# Shaping a minibinder for a methionine sulfoxide reductase

The starting design is a helical minibinder of 71 residues that rests its first helix, its third helix and a loop against peptide-methionine (R)-S-oxide reductase from Verrucomicrobiota.

The target, possibly one domain of the full protein: MNRIRTGFALGITLAVLAGCAPKEMPPTAMTTPSQPATADTNTTSTVTKTDAEWRKRLTPEQYHILREAGTERPHGKAYEEFKAQGAGTYVCGGCGAELFSSAHKFDSHCGWPSFYDPANAKNVRTREDRAFGVTRVEVLCAKCNGHLGHVFKGEGFPTPTDQRYCINGVALKFVPKPAEAKTP

The starting binder: QKLSRAEQRRIYQRLFRELTDFEEEYEEENGKDPEGRAAALRRHPAFALFTAENIEEIRKMRTRAKQEFGP

Structure prediction before any mutation:
């Protein structure tokens, strides 16, 4: 209702002006790259698969994205499937953690799946880095630390949050909402 | 608060790898196409916030890092 326009085209102010005359090694963003271990016998740390186990569990493309922080091509098969999918939940393709919901899905016209908010914030982690006066915010699965994509803020999309979680569709698995929830 | 030299190095090494991966994948799919590659890079989620000048600096830093750090 009141968010007619909060968007600042992302690239307007940020990278262009700040980076117009960087020396050689511009300052870098402060981030905590990986969260500290929660030193506990609790099974939440059970996502400790080796690279070999991940390669066996994941397709080569999933591995490249989730474990090597790759980016799928824009407008690819996963994106086309994303557009065709209806109501449901998107879980991590590596470990199955609930990440996003079709209820937060929107069309950004960028060629990658887009959500304006996570479905379960506990399972979605972000990590910042900064270079050349630009701060990037990586999105990861909090359970297995798989790379999902990036999140951008303040772009002016007419959504409740004006956030765009730009997520690799290959990193997700869609769980459809039961079409006929005719339970007792 | 300032990042350590190791943390700074980690960020730049990731940028180098991300750019190299993109460039190799783009050329594999499209052949040599500098203008198309530049356009695709401007929309790429990992690089969309960087200017063309930033990208050129990353390339130069990558070259310098290979000369200084070897493998």
């Amino acid at each position: 209702m009141n968010r007619i326009r909060t968007g600042f085209a992302l690239g307007i102010t940020l990278a262009v002006l700040a980076g117009c005359a960087p020396k050689e090694m511009p300052p870098t963003a402060m981030t905590t790259p990986s969260q500290p271990a929660t030193a506990d016998t609790n099974t939440t740390s059970t996502v400790t698969k080796t690279d070999a186990e991940w390669r066996k569990r994941l397709t080569p493309e999933q591995y490249h994205i989730l474990r090597e922080a790759g980016t799928e091509r824009p407008h690819g098969k996963a994106y086309e499937e994303f557009k065709a999918q209806g109501a449901g939940t998107y879980v991590c393709g590596g470990c199955g953690a609930e990440l996003f919901s079709s209820a937060h899905k929107f069309d950004s016209h960028c060629g990658w799946p887009s959500f304006y908010d996570p479905a379960n914030a506990k399972n979605v982690r972000t990590r910042e880095d900064r270079a050349f006066g630009v701060t990037r915010v990586e999105v990861l699965c909090a359970k297995c630390n798989g790379h999902l994509g990036h999140v951008f803020k303040g772009e002016g999309f007419p959504t409740p949050t004006d956030q765009r979680y730009c997520i690799n569709g290959v990193a997700l698995k869609f769980v459809p909402k039961p079409a006929e929830a005719k339970t007792p | 608060q300032k990042l350590s030299r190791a943390e700074q190095r980690r960020i730049y090494q990731r940028l180098f790898r991300e750019l190299t991966d993109f460039e190799e994948e783009y050329e594999e799919e499209n052949g040599k196409d500098p203008e198309g590659r530049a356009a695709a890079l401007r929309r790429h989620p990992a690089f969309a916030l960087f200017t063309a000048e930033n990208i050129e600096e990353i390339r130069k830093m990558r070259t310098r890092a290979k000369q200084e750090f070897g493998p």

All structures and binding outcomes here are computed, not measured.

On the binder's first helix, Arg14 and Glu18 form salt bridges with target Glu138 and Arg136, respectively. The binder loop from His44 to Phe50 covers target Trp112, Val134 and Phe152 and also reaches Arg136. Binder Tyr12, Phe50 and the third helix gather around target Phe132.

Each trial mutates the best binder so far, called the parent.

## The loop and its flanking helices

What does Ala46Ser do to a loop residue whose backbone hydrogen-bonds to target Arg136? The modelled interface deteriorates sharply. Serine keeps that bond, but the binder shifts, gaining contacts with target Arg73 and Cys20. Even a small hydroxyl may be hard to accommodate here.

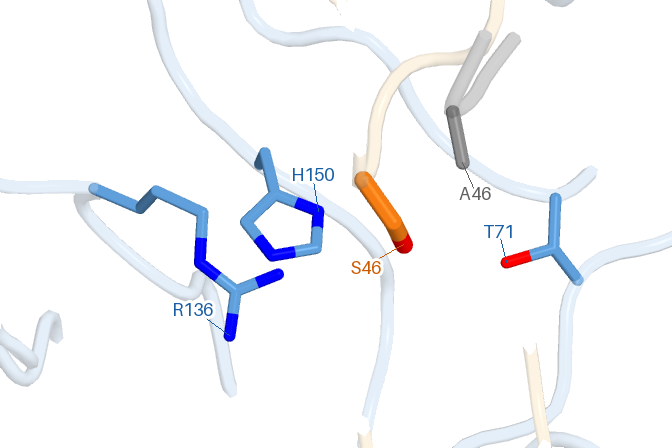
Ala46Ser beside target Thr71, Arg136 and His150, with the old side chain gray, the new one orange and target residues blue. These views use one predicted model apiece and draw its polar contacts as dashes; the text goes by what most predictions agree on, which may be fewer bonds.

How about Ala46Gln, next to target Arg136, with Asn54Tyr and Met61Asp, which replace two neighbors of target Phe132? The calculation strongly disfavors the set and cannot place the binder reliably. Crowding or a charge beside the aromatic ring could be responsible.

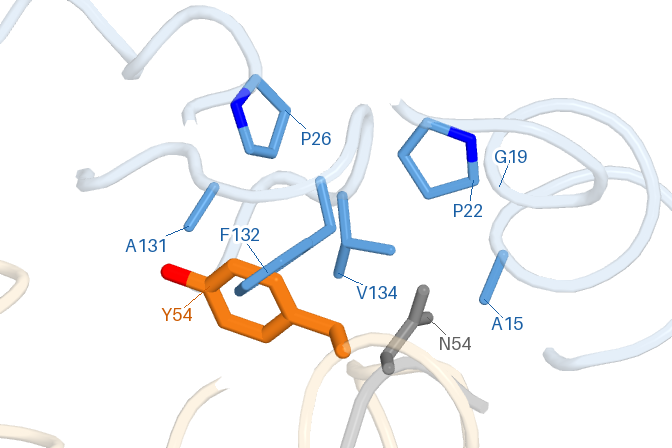
Asn54Tyr, overlaid on the parent's pose, near target Ala131, Phe132 and Val134.

What happens with Gln8Phe, Arg14Leu and Phe50Ala? Binder Gln8 has no consistent partner, Arg14 pairs with target Glu138, and Phe50 lies against target Phe132, Val134 and Arg136. Together they are expected to reduce affinity greatly. No dependable pose emerges, plausibly because a salt bridge and a large packing surface disappear at once.

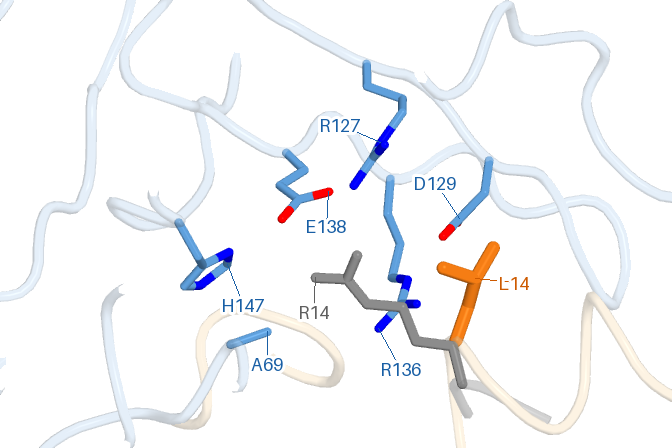
Arg14Leu, overlaid on the parent's pose, near target Arg127, Asp129, Arg136 and Glu138.

Binder Tyr12, Glu29 and Ala46 meet target Phe132, Arg73 and Arg136, respectively, so what follows from Tyr12Trp, Glu29Asp and Ala46Gln? The modelled interface deteriorates. The binder sits differently, and none of the new residues holds a lasting contact. The larger side chains may not fit the original arrangement.

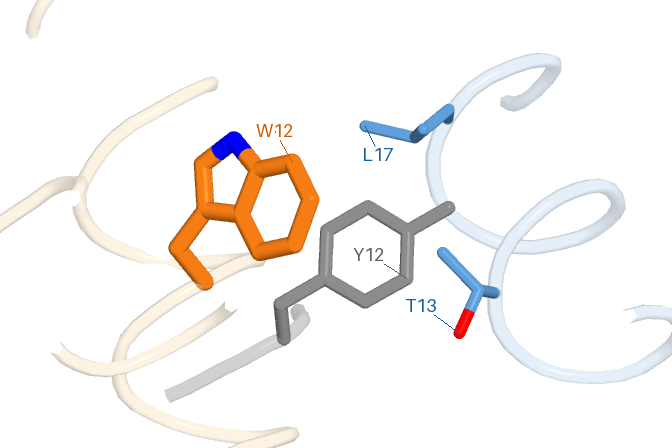
Tyr12Trp near target Thr13 and Leu17, with the parent overlaid on the new pose.

What does Phe50Asp do alone, replacing the ring that meets target Phe132, Val134 and Arg136? Predicted affinity falls steeply, and the binder's placement becomes uncertain. An acid could in principle pair with the arginine, but this largely nonpolar niche probably needs the ring's packing more.

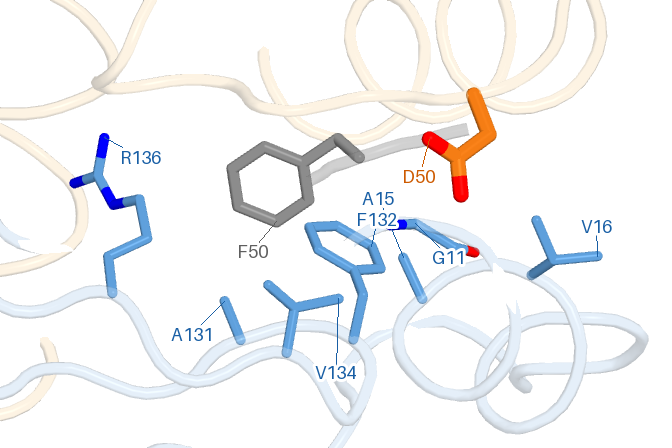
Phe50Asp, overlaid on the parent's pose, among target Phe132, Val134 and Arg136.

## The edges of the interface

What comes of Leu3Tyr, Glu25Trp and Ala48Met? Binder Leu3 and Ala48 have no regular partners, while Glu25 only grazes target His64 and Thr71. The modelled interface improves, and this variant becomes the parent.

In a shifted pose, Tyr3 lies against target Arg130 and hydrogen-bonds to its backbone, Trp25 covers target Arg73 and Pro74, and Met48 reaches target Phe152. Aromatic rings suit the flat faces of arginine and proline, and flexible methionine can mold itself to a ring. Added packing likely explains the gain, though no single mutation can take the credit.

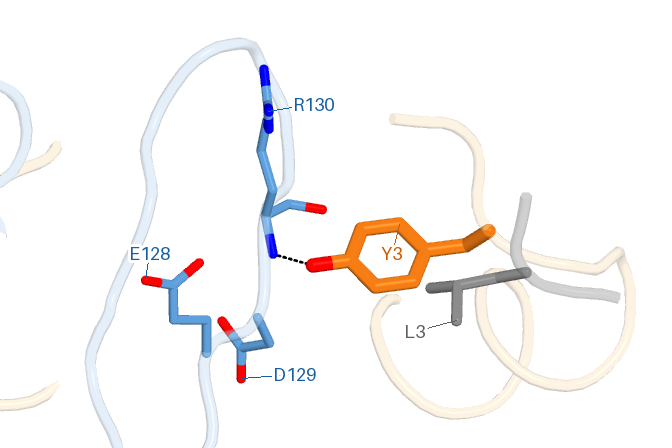
Leu3Tyr beside target Glu128, Asp129 and Arg130, with the previous parent overlaid on the new pose.

## Around target Phe132 and Phe152

How do Phe50Tyr, Asn54Gln and Ile58Val fare, given that all three old residues touch target Phe132? Predicted affinity is essentially unchanged, and the parent stays. Tyr50 and Gln54 hydrogen-bond to the backbones of target Ala131 and Phe132, respectively. Val58 keeps its contact, but position 50 stops packing against those two target residues, so gains and losses may cancel.

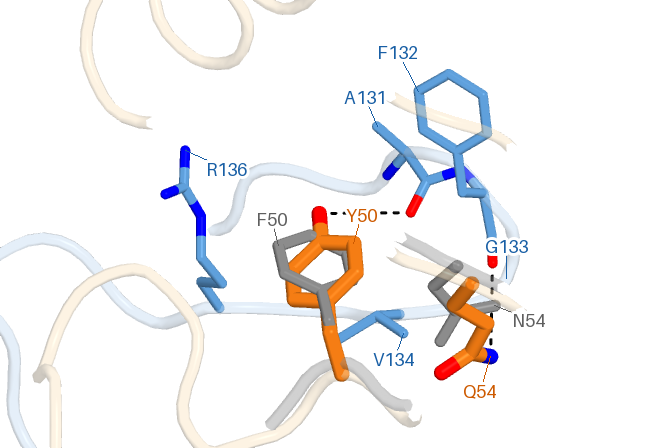
Phe50Tyr and Asn54Gln beside target Ala131, Phe132, Val134 and Arg136.

What if Glu18His replaces the salt-bridge partner of target Arg136, while Phe50Leu and Ile58His alter two contacts with target Phe132? The combination is heavily disfavored by the calculation, which finds no convincing pose. A poorer nonpolar cradle for that phenylalanine is one possible cause, but the effects cannot be separated.

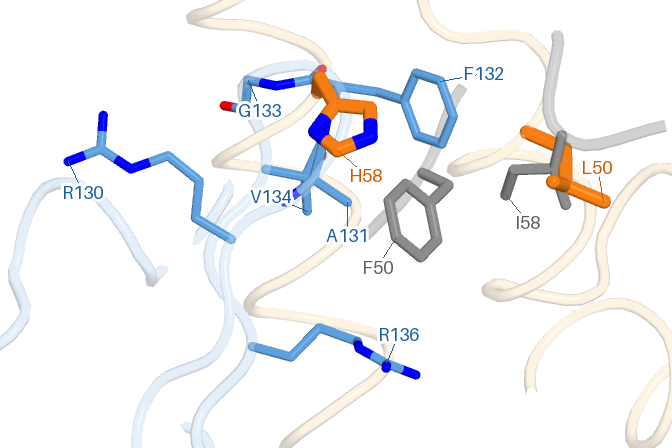
Phe50Leu and Ile58His, overlaid on the parent's pose, near target Phe132, Val134 and Arg136.

Binder Pro45 nestles against target Trp112, Phe152 and Cys166, so what does Pro45Thr change? It is expected to reduce affinity markedly, and the binder has no clear placement. Proline probably both restrains the loop and offers a compact nonpolar surface to the aromatic rings.

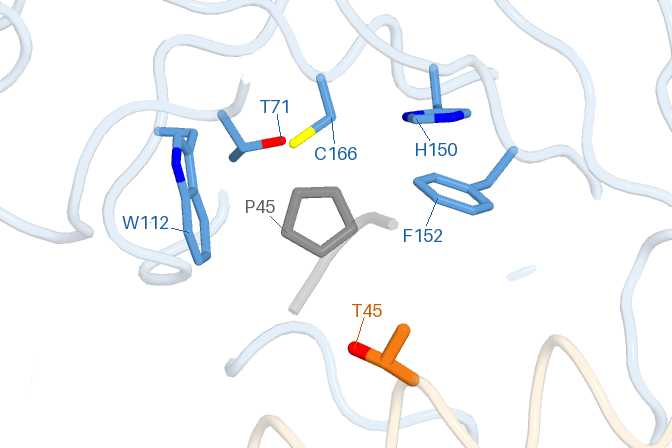
Pro45Thr, overlaid on the parent's pose, against target Trp112, Phe152 and Cys166.

How does Ala46Ser behave in this parent, where the alanine's backbone still bonds to target Arg136? Again the modelled interface deteriorates badly. This time the bond disappears, serine only brushes target Trp112, and binder Pro45 leaves target Trp112 and Phe152 as the pose shifts. A small change here seems able to unseat the neighboring loop residues.

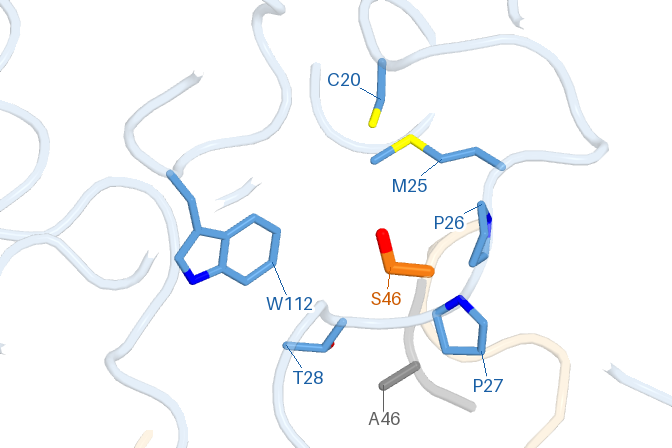
Ala46Ser near target Cys20, Pro26 and Trp112, with the parent overlaid on the new pose.

What about Phe50Tyr by itself, where the ring contacts target Ala131, Phe132, Val134 and Arg136? The calculation disfavors it. Tyrosine again bonds to the backbone of target Ala131 and gives up packing with Phe132, apparently a poor exchange. The accompanying Asn54Gln and Ile58Val may have compensated earlier.

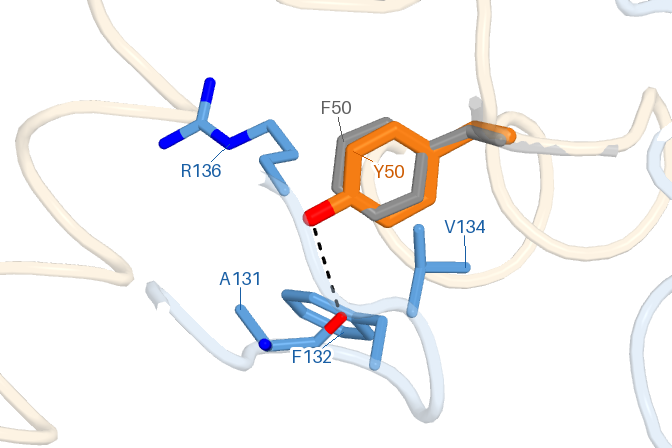
Phe50Tyr among target Ala131, Phe132, Val134 and Arg136, with the parent overlaid on the new pose.

What is the effect of Tyr12Leu, at a residue resting on target Ala131 and Phe132? A large loss of affinity is predicted. Leucine hardly reaches target Phe132, the pose moves, and binder Leu49 separates from target Phe152. Tyrosine's particular shape may matter, since tryptophan also lost this contact in a combined trial.

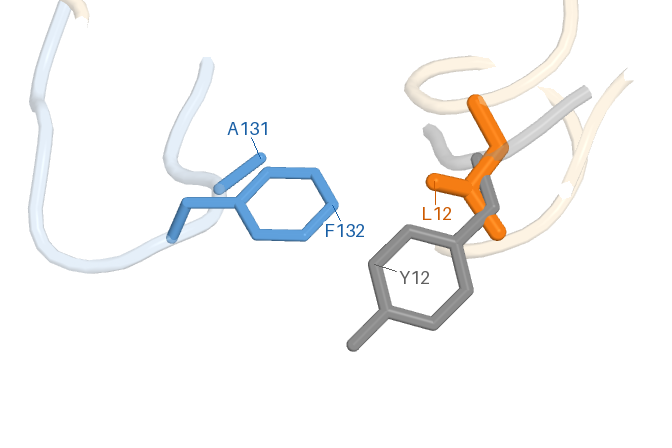
Tyr12Leu beside target Ala131 and Phe132.

And Leu49Ala, which shortens a side chain spanning target Val134 and Phe152? The modelled interface deteriorates severely. Alanine retains only a glancing contact with the valine. Binder Arg14 gains a hydrogen bond to target His150 but also approaches the like charge of target Arg136. Leucine's bulk probably fills a nonpolar gap.

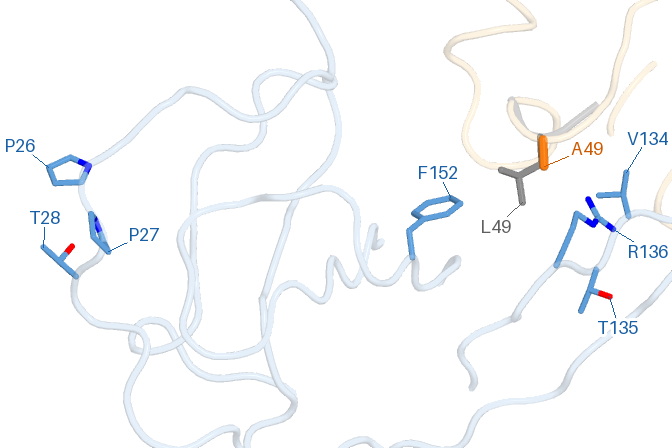
Leu49Ala near target Val134, Arg136 and Phe152.

## The first helix and the loop around target Arg136

What happens when Glu18Gln removes the charge from binder Glu18, the salt-bridge partner of target Arg136? The mutation is expected to enhance affinity and is carried forward. Gln18 hydrogen-bonds to that arginine and to the backbone of target Ala69, and lies against target Gly70 and Thr71. Binder Arg14, Leu15 and Arg17 gain packing too. Unlike a carboxylate, an amide can donate a hydrogen bond as well as accept one, which likely suits a site between an arginine and a backbone carbonyl.

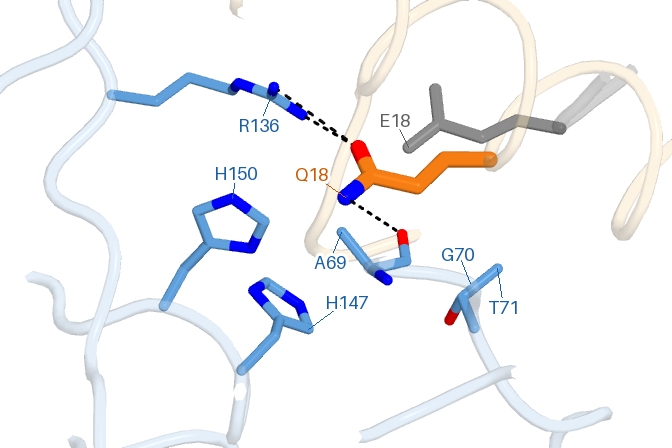
Glu18Gln among target Ala69, Gly70, Thr71 and Arg136.

With Gln18 in place, how does Phe50Tyr affect the ring's seat on target Phe132, Val134 and Arg136? It is strongly disfavored by the calculation, and no trustworthy pose remains. The hydroxyl may again disturb packing, but there are no contacts to explain the larger penalty.

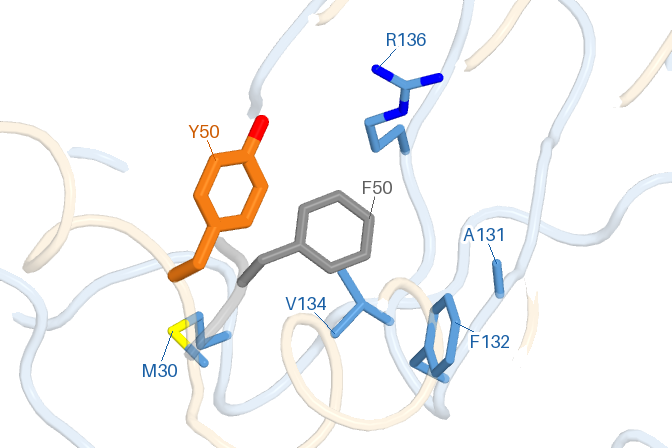
Phe50Tyr, overlaid on the parent's pose, near target Phe132, Val134 and Arg136.

What does Arg10Glu do, reversing a charge at a position with no persistent target contact? The modelled interface improves, making this the new parent. Glu10 has no regular partner either, and binder Gln18 loses its contact with target Thr71, so contacts do not explain the result. One possibility is reduced long-range repulsion from the target's arginines.

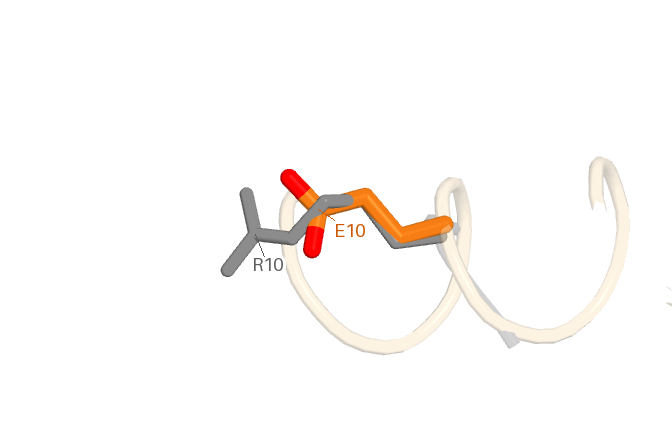
Arg10Glu, with no target residue close enough to be drawn.

Binder Ala46, Met48 and Leu49 now meet target Arg136, Phe152 and Val134, respectively, so what do Ala46Asp, Met48Leu and Leu49Thr bring? Expected affinity drops sharply, and the binding pose is unresolved. Crowding at position 46 and less nonpolar bulk at 49 would both fit earlier trials, though neither is isolated here.

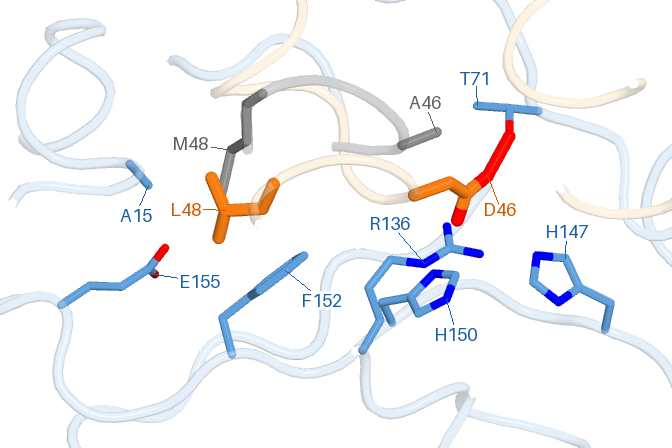
Met48Leu and Ala46Asp near target Arg136, His150 and Phe152.

How does Pro45Ile, a nonpolar substitution, fare against target Trp112, Phe152 and Cys166? The calculation disfavors it by a wide margin and yields no reliable pose. Taken with threonine, this suggests that proline's ring and backbone restraint matter beyond hydrophobicity.

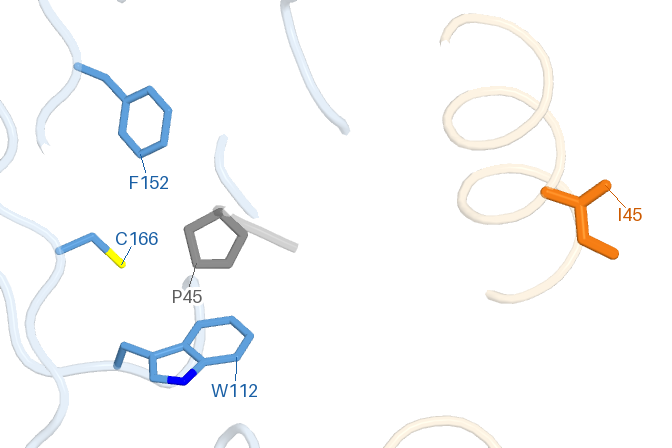
Pro45Ile, overlaid on the parent's pose, against target Trp112, Phe152 and Cys166.

## The whole interface

The best design carries Leu3Tyr, Arg10Glu, Glu18Gln, Glu25Trp and Ala48Met. Its interface is confidently predicted and is strongly favored over the starting one.

Its sequence: QKYSRAEQREIYQRLFRQLTDFEEWYEEENGKDPEGRAAALRRHPAFMLFTAENIEEIRKMRTRAKQEFGP

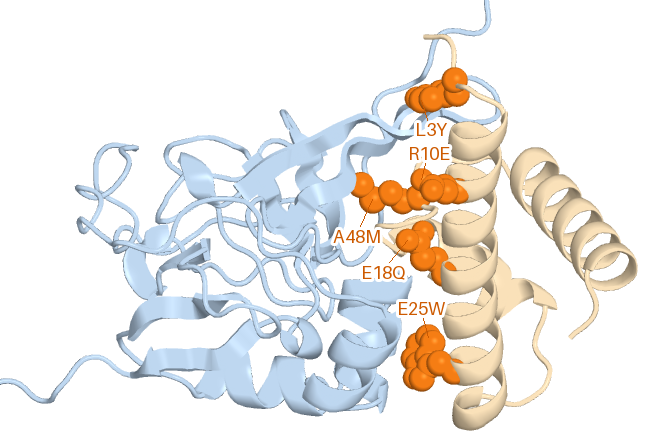
The final complex, with the target pale blue, the binder pale orange and side chains that differ from the start as orange spheres.

The predictions favor a closely fitted, nonpolar binder loop: proline at 45 against target Trp112, Phe152 and Cys166, alanine at 46 with its backbone bonded to target Arg136, and leucine at 49 on target Val134. Around target Phe132, they favor keeping binder Tyr12 and Phe50, backed by the third helix.

On the first helix, the calculation prefers a neutral amide at 18, bridging target Ala69 and Arg136, and glutamate over arginine at 10. At the edges it favors Tyr3, Trp25 and Met48 as a group, extending the binder's packing at target Arg130, Arg73, Pro74 and Phe152.

The predictions argue against replacing binder Pro45, enlarging Ala46, trimming Leu49, or removing the rings at 12 and 50. They also caution against judging a mutation by its polar bonds alone: tyrosine at 50 adds a hydrogen bond without improving the modelled interface, while glutamine at 18 gives up a salt bridge and improves it.